# Nanobody variants against a Rubinisphaera gamma-glutamylcyclotransferase family protein

The target is a gamma-glutamylcyclotransferase family protein from Rubinisphaera.

Target sequence: MADATTEYLFVYGTLKRGFCREIALSGQHFVAEVATQPEFHLVDCGSYPGLMRQQPGRSIRGELFAIQPRLWNKLDKIEGTDIGLYRRIPVQLLAPYDNLVVQTYEYLGNPASLRDCGDCWTKQKSG

Starting nanobody, numbered sequentially along the chain: DVQLQASGGGSVQAGGSLRLSCVASQNISGFPLLGWYRQVPGSQRERVALILNDFKDYAGSVEGRFTISRDNAKNSIYLQMNNLKPEDSAVYYCRAANRRSYWGQGTQVTVSS

A model of the two together, with the target as the first chain:
């Protein structure tokens, strides 16, 4: 393992363990199941979810990973940040992780016709 | 409630070492977050080193110089601080957290040039 600085990623959709893009985080460290402060809503985009800011919002359940900083380039490509599908933003988590600097991917698409997923994305498959 | 008592601070010349200790009044071995923070007057308290479940996390400014550890039998958390720099001068606070956060009272570390 390198002596590089560790950074933190909150994932709430297809990157979660057991979900279709989990391999993107291979070799990184799963820390815990966590939730955000109540500032978001989660929309169903079909085969993947979208996290979006909302006030008042809800806490979104997901997973916290400790990652190597160089992974951000790969994750940004997977999340389509160059075409404006998602953008990387800071996210505040609930205790005990409320003091960590954590990033996540915010969906930038139009939510107008998309269904609310509640506080957790559960579509694990499909191939 | 959990009570934490921090100790081991003191004055030391740059390049020196100190070992901080934090003793809990109850078993903290199952807490998902244990760690050390520090604060200089007028600034916010900042993360120094954490044990997140089994993962050890260090602030970039202390990585390679500081080592966090625990002794579950003694309900204790430690911070070994080597190659100390004047920038490390602060009050150091231990923390144990689950749904609630418990803080120690702090121990002063002063590093002179």
């Amino acid at each position: 393992m390198a002596d590089a600085t560790t950074e933190y990623l909150f994932v709430y959709g297809t990157l979660k363990r057991g979900f279709c893009r989990e391999i993107a985080l291979s070799g990184q460290h799963f820390v815990a199941e966590v939730a955000t402060q109540p500032e978001f809503h989660l929309v169903d985009c079909g085969s993947y979810p979208g996290l979006m800011r909302q006030q008042p919002g809800r806490s979104i359940r997901g997973e916290l990973f400790a990652i190597q900083p160089r992974l951000w380039n790969k994750l940004d490509k997977i999340e389509g940040t160059d075409i404006g599908l998602y953008r990387r933003i800071p996210v505040q988590l609930l205790a005990p992780y409320d003091n960590l600097v954590v990033q996540t991917y915010e969906y930038l698409g139009n939510p107008a016709s998309l269904r609310d997923c509640g506080d957790c994305w559960t579509k694990q498959k499909s191939g | 409630d959990v009570q934490l008592q921090a100790s081991g601070g003191g004055s030391v010349q740059a390049g020196g070492s100190l070992r901080l200790s934090c003793v809990a009044s109850q078993n903290i071995s199952g807490f998902p977050l244990l760690g050390w923070y520090r604060q200089v007057p007028g600034s916010q308290r900042e993360r120094v080193a954490l044990i997140l479940n089994d993962f050890k996390d260090y602030a970039g400014s202390v990585e390679g110089r500081f080592t966090i550890s625990r002794d579950n039998a003694k309900n204790s958390i430690y911070l070994q601080m080597n190659n100390l720099k004047p920038e490390d001068s602060a009050v150091y606070y231990c923390r144990a957290a689950n749904r609630r956060s418990y803080w120690g009272q702090g121990t002063q570390v002063t590093v002179s040039s």

All structures and binding effects described here are computed, not measured.

## 1. N53L, F55M, R95I

In the binder's CDR2, Asn53 hydrogen-bonds to the backbone of target Val31, and Phe55 rests against target Thr6, Tyr8, His29 and Ala66. In CDR3, Arg95 forms a salt bridge with target Asp98. The mutant is predicted to bind far more loosely than the parent sequence. It has no reliable docking position, perhaps because two polar links and an aromatic ring are removed together.

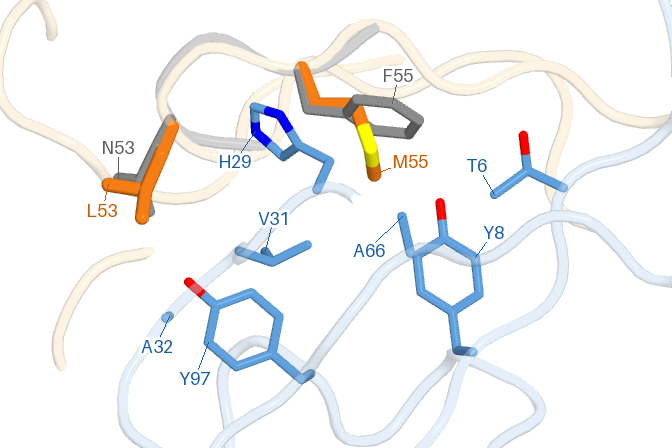
F55M and N53L overlaid on the parent pose near target Tyr8, His29 and Val31, with old side chains gray, new ones orange and target residues blue. Throughout, dashed lines are the polar contacts of just the one model drawn; the text follows the consensus of the predictions, so the two can differ.

## 2. L33Q, A59V

Binder Leu33 (CDR1) lies against target Pro96, while Ala59 (CDR2) makes no lasting contact. Given these changes, the binder is predicted to bind better, and both are carried forward. Gln33 hydrogen-bonds to the target's Pro96 backbone and Asn99, while Val59 stays clear. An amide appears to suit this polar loop, outweighing the loss of some CDR2 packing and the Arg95 salt bridge.

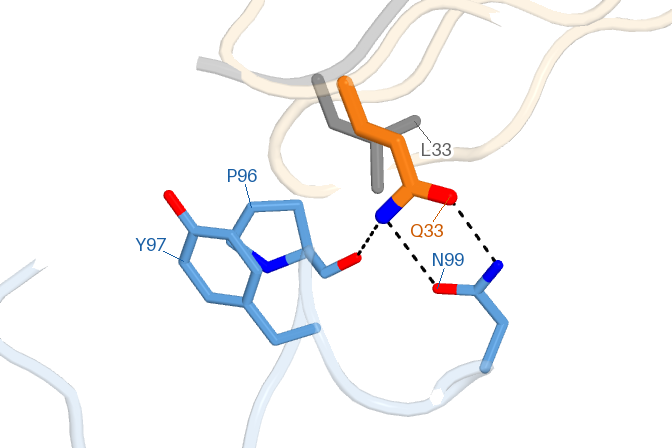
L33Q beside target Pro96, Tyr97 and Asn99.

## 3. L50N, L52F, F55S

In CDR2, Leu50 grazes target Leu100, Leu52 meets target Tyr8 and Val31, and Phe55 covers target Thr6, His29 and Ala66. The predicted verdict is an impaired binder. It docks differently, with Phe52 against target Ile89, Pro90 and Gln103, Asn50 just reaching target Pro90, and Ser55 free. The original site may depend on the hydrophobic shape of these side chains.

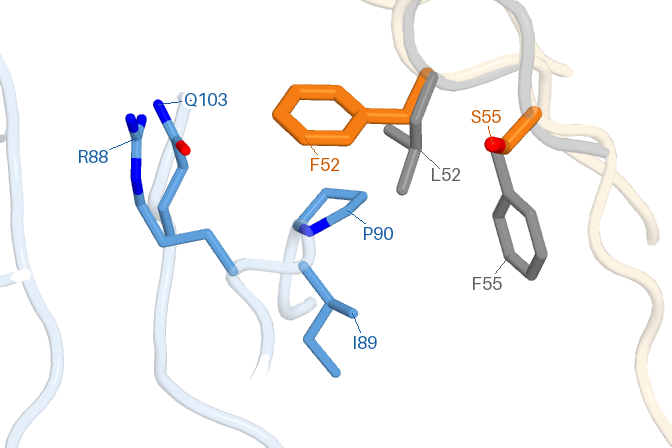
L52F and F55S near target Ile89, Pro90 and Gln103, with the old binder overlaid on the new pose.

## 4. L52P, F55L, R95S

Binder Leu52 and Phe55 cover the target's strands, and Arg95 now only brushes target Asn99. Computed binding is much weaker than for the parent sequence. No dependable pose emerges. Proline may distort CDR2, and leucine lacks the flat face of phenylalanine.

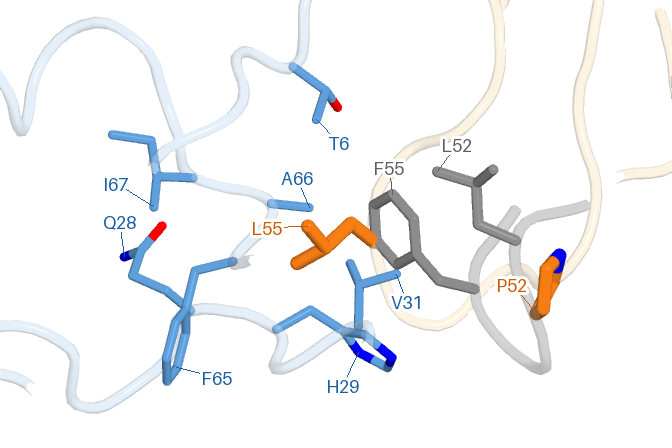
L52P and F55L overlaid on the parent pose near target His29, Val31 and Ala66.

## 5. L52I, F55M, N98S

Binder Leu52 and Phe55 make the same strand contacts, and Asn98 (CDR3) skims target Ala95 and Pro96. With these changes, the binder is expected to bind far worse. Its placement is uncertain even though positions 52 and 55 remain hydrophobic, suggesting that shape matters too.

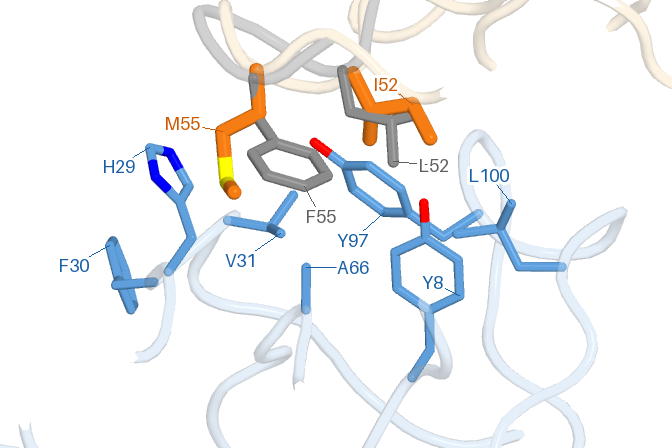
L52I and F55M overlaid on the parent pose near target Tyr8, His29 and Val31.

## 6. K56I, R95L, R100G

Binder Lys56 (CDR2) and Arg100 (CDR3) have no stable contacts, and Arg95 brushes target Asn99. The prediction is a greatly improved binder, which becomes the parent sequence.

Ile56 stays clear, while Leu95 and Gly100 lightly touch target Asn99 and Ala95, respectively. The gains lie elsewhere: framework Arg47 hydrogen-bonds to the target's Thr6 backbone, the binder's Gly60 backbone bonds to target Thr5, and binder Ala97 meets target Pro96. Removing three long, positive side chains may let the binder seat better, but no single change can be credited.

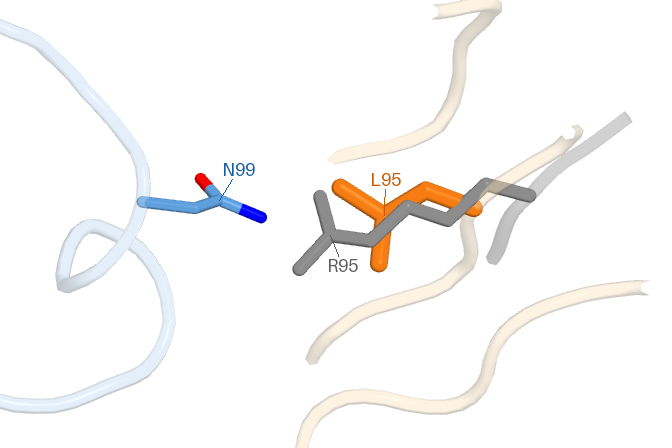
R95L beside target Asn99.

## 7. D57Y, L95I, S101T

Binder Asp57 (CDR2) hydrogen-bonds to target Thr6 and Tyr8. In CDR3, Leu95 grazes target Asn99 and Ser101 bonds to target Asp98. This mutant is modelled as binding far more loosely than its parent. It finds no convincing pose, possibly because a bulky ring replaces the small carboxylate at position 57.

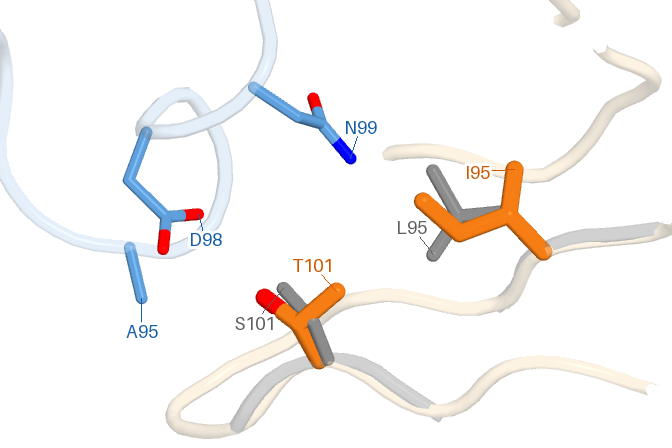
S101T and L95I overlaid on the parent pose near target Asp98 and Asn99.

## 8. Q33T, L50S, D57A

Binder Gln33 bonds to target Pro96 and Asn99, Leu50 grazes target Leu100, and Asp57 bonds to target Thr6 and Tyr8. These changes are expected to make binding much worse. The model cannot place the mutant reliably. Threonine may be too short to replace glutamine, and alanine has no side-chain hydrogen-bonding group.

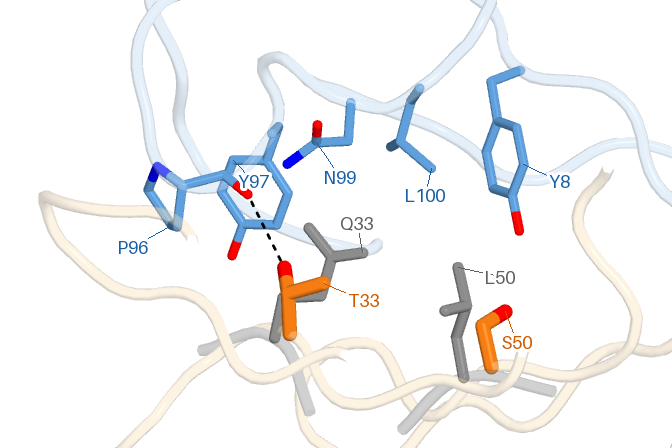
Q33T and L50S near target Tyr8, Pro96 and Asn99.

## 9. P32S, Q33L, N98V

Binder Pro32 (CDR1) rests on target Pro96, Gln33 bonds to target Pro96 and Asn99, and Asn98 skims target Ala95 and Pro96. The computed verdict is a severely impaired binder. Ser32 and Val98 keep their predecessors' contacts, but Leu33 trades its hydrogen bonds for contact with target Leu100, the likeliest cause.

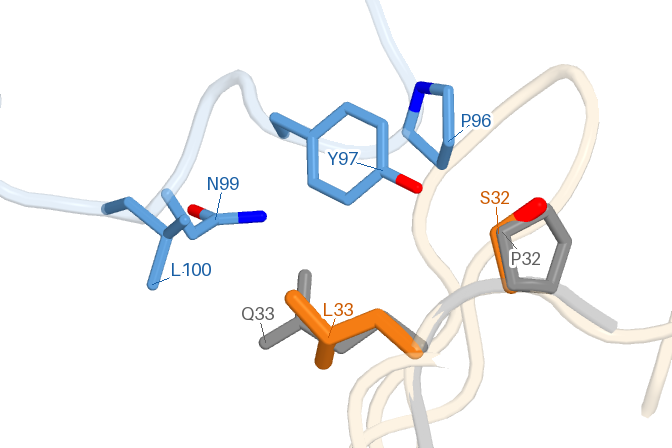
P32S and Q33L near target Pro96, Asn99 and Leu100.

## 10. D57L

Binder Asp57 sits against target Thr6 and hydrogen-bonds to both it and Tyr8. The mutant is predicted to bind much more loosely than the parent sequence. This change alone leaves the pose unresolved. Leucine is similar in size, so the two target hydroxyls appear to need a polar partner.

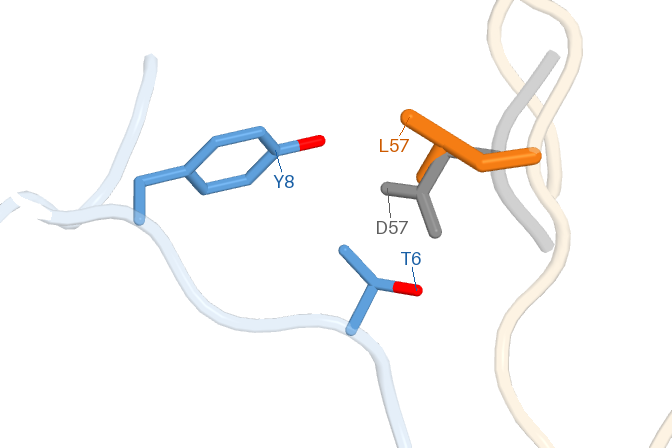
D57L beside target Thr6 and Tyr8.

## 11. S101T

Binder Ser101 hydrogen-bonds to target Asp98. Given threonine, the binder is predicted to bind better, and the change is kept. Thr101 preserves the bond, and binder Val59 now reaches target Thr5. The branched side chain may steady CDR3 while retaining a hydroxyl. The setback in mutant 7 therefore probably comes from its other changes.

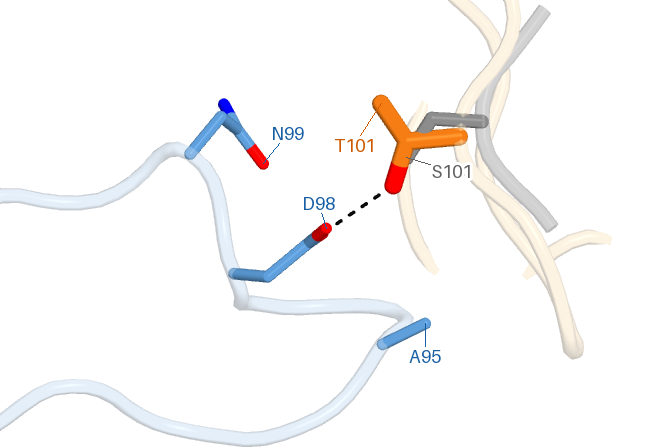
S101T near target Ala95, Asp98 and Asn99.

## 12. Q33L, T101L

Binder Gln33 bonds to target Pro96 and Asn99, and Thr101 to target Asp98. The predicted result is a heavily impaired binder. The pose shifts, with Leu33 only grazing target Pro96 and Tyr97, and Leu101 target Asn99. Binder Tyr37 (framework) loses its bond to the target's Asn99 backbone, and Leu52 and Val59 lose contacts too. Hydrocarbon side chains apparently cannot hold this loop as the polar ones do.

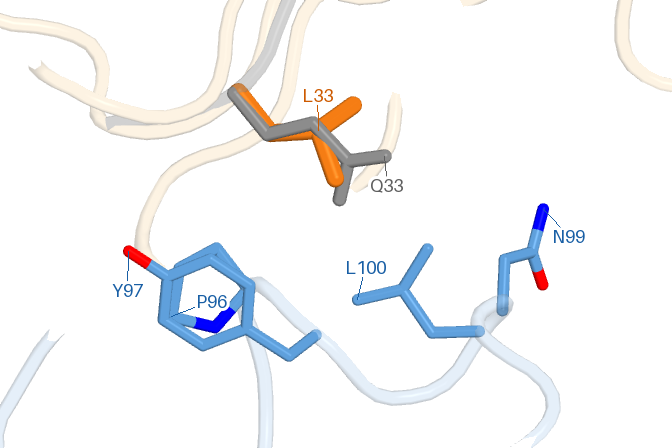
Q33L near target Pro96, Tyr97 and Asn99.

## 13. L52K, R99K

Binder Leu52 nestles among target Tyr8, Val31 and Tyr97, while Arg99 (CDR3) skims target Ala95. Modelled binding is far weaker than for the parent. No trustworthy pose is found. R99K is conservative, so the charge placed in the hydrophobic patch at position 52 is the stronger suspect.

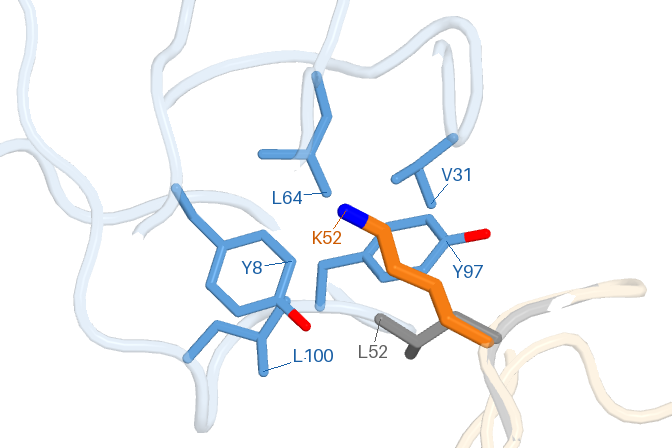
L52K overlaid on the parent pose near target Tyr8, Val31 and Tyr97.

## 14. Q33L, F55Y

Binder Gln33 bonds to target Pro96 and Asn99, and Phe55 covers target Thr6, His29 and Ala66. With both changed, the binder is expected to bind much worse. Tyr55 keeps the ring contacts and adds a bond to target Thr6, and binder Asp54 bonds to target His29. However, Leu33 merely leans on target Tyr97, and binder Tyr37 loses a bond to target Asn99. The losses at this loop plausibly dominate.

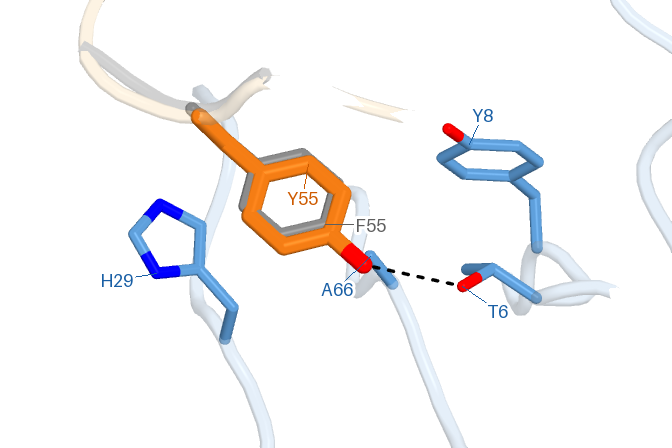
F55Y near target Thr6, His29 and Ala66.

## 15. R99L, T101H

Binder Arg99 skims target Ala95, and Thr101 bonds to target Asp98. The modelled verdict is a greatly impaired binder. Leu99 still grazes Ala95, and His101 keeps the bond while pressing on target Asp98 and Asn99. Binder Tyr37 loses its bond to the target's Asn99 backbone, and binder Ala97 leaves target Pro96. The larger ring may crowd the loop.

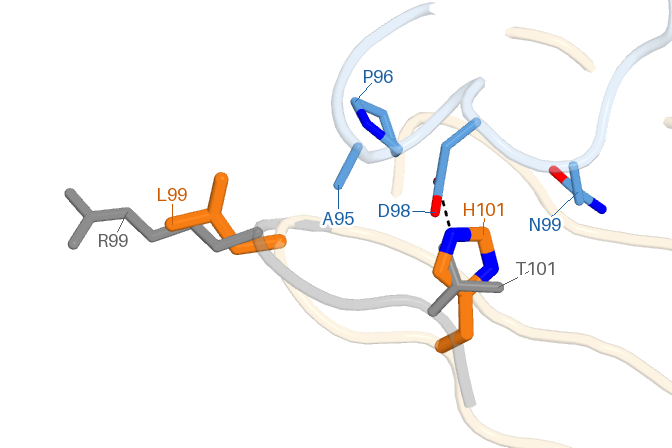
R99L and T101H near target Ala95, Asp98 and Asn99.

## 16. N53E, D57E, T101E

Binder Asn53 bonds to the target's Val31 backbone and Tyr97, Asp57 to target Tyr8, and Thr101 to target Asp98. The mutant is computed to bind far more loosely than its parent. Its docking is indeterminate. Glu101 could repel target Asp98, and the longer side chains at 53 and 57 may overshoot their partners.

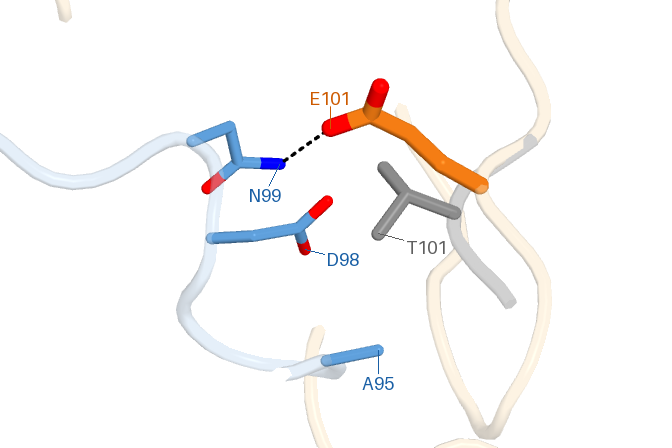
T101E near target Asp98 and Asn99.

## 17. L52M, N53Y, A97S

Binder Leu52 contacts target Tyr8, Val31 and Tyr97, Asn53 bonds to the latter two, and Ala97 rests on target Pro96. These changes are predicted to weaken binding greatly. No settled pose results. Tyrosine may be too large for the asparagine's place, though the three effects cannot be separated.

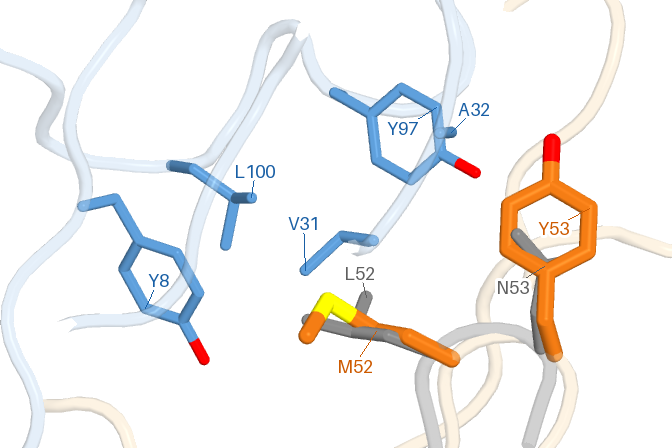
L52M and N53Y overlaid on the parent pose near target Tyr8, Val31 and Tyr97.

## What the predictions favor

The best design is mutant 11, carrying L33Q, K56I, A59V, R95L, R100G and S101T. It has a confidently modelled interface and is predicted to bind far better than the starting nanobody.

Final sequence: DVQLQASGGGSVQAGGSLRLSCVASQNISGFPQLGWYRQVPGSQRERVALILNDFIDYVGSVEGRFTISRDNAKNSIYLQMNNLKPEDSAVYYCLAANRGTYWGQGTQVTVSS

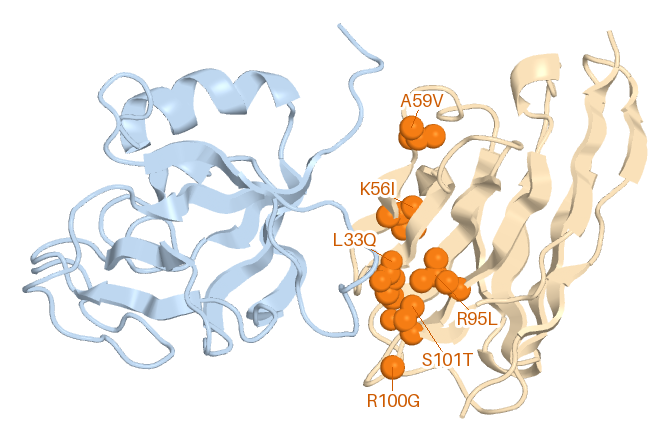
The final complex, with the target pale blue, the binder pale orange and changed side chains as orange spheres.

At the target's Pro96–Asn99 loop, the predictions favor hydrogen-bonding partners: glutamine at binder position 33, tyrosine at 37 and a small hydroxyl side chain, preferably threonine, at 101. Binder Pro32 and Ala97 add compact contacts with target Pro96.

Across the target's strands, they favor leucine at binder position 52, an aromatic ring at 55, and the short polar side chains of Asn53 and Asp57. Binder Arg47, Val59 and Gly60 extend the interface to target Thr5 and Thr6, and the uncharged set Ile56, Leu95 and Gly100 is favored as a group.

The changes to avoid are leucine at binder position 33 or 57, charge at 52, loss of the ring at 55, and bulky or acidic residues at 101. Of these, only D57L is tested alone, so the rest are inferences from combined changes.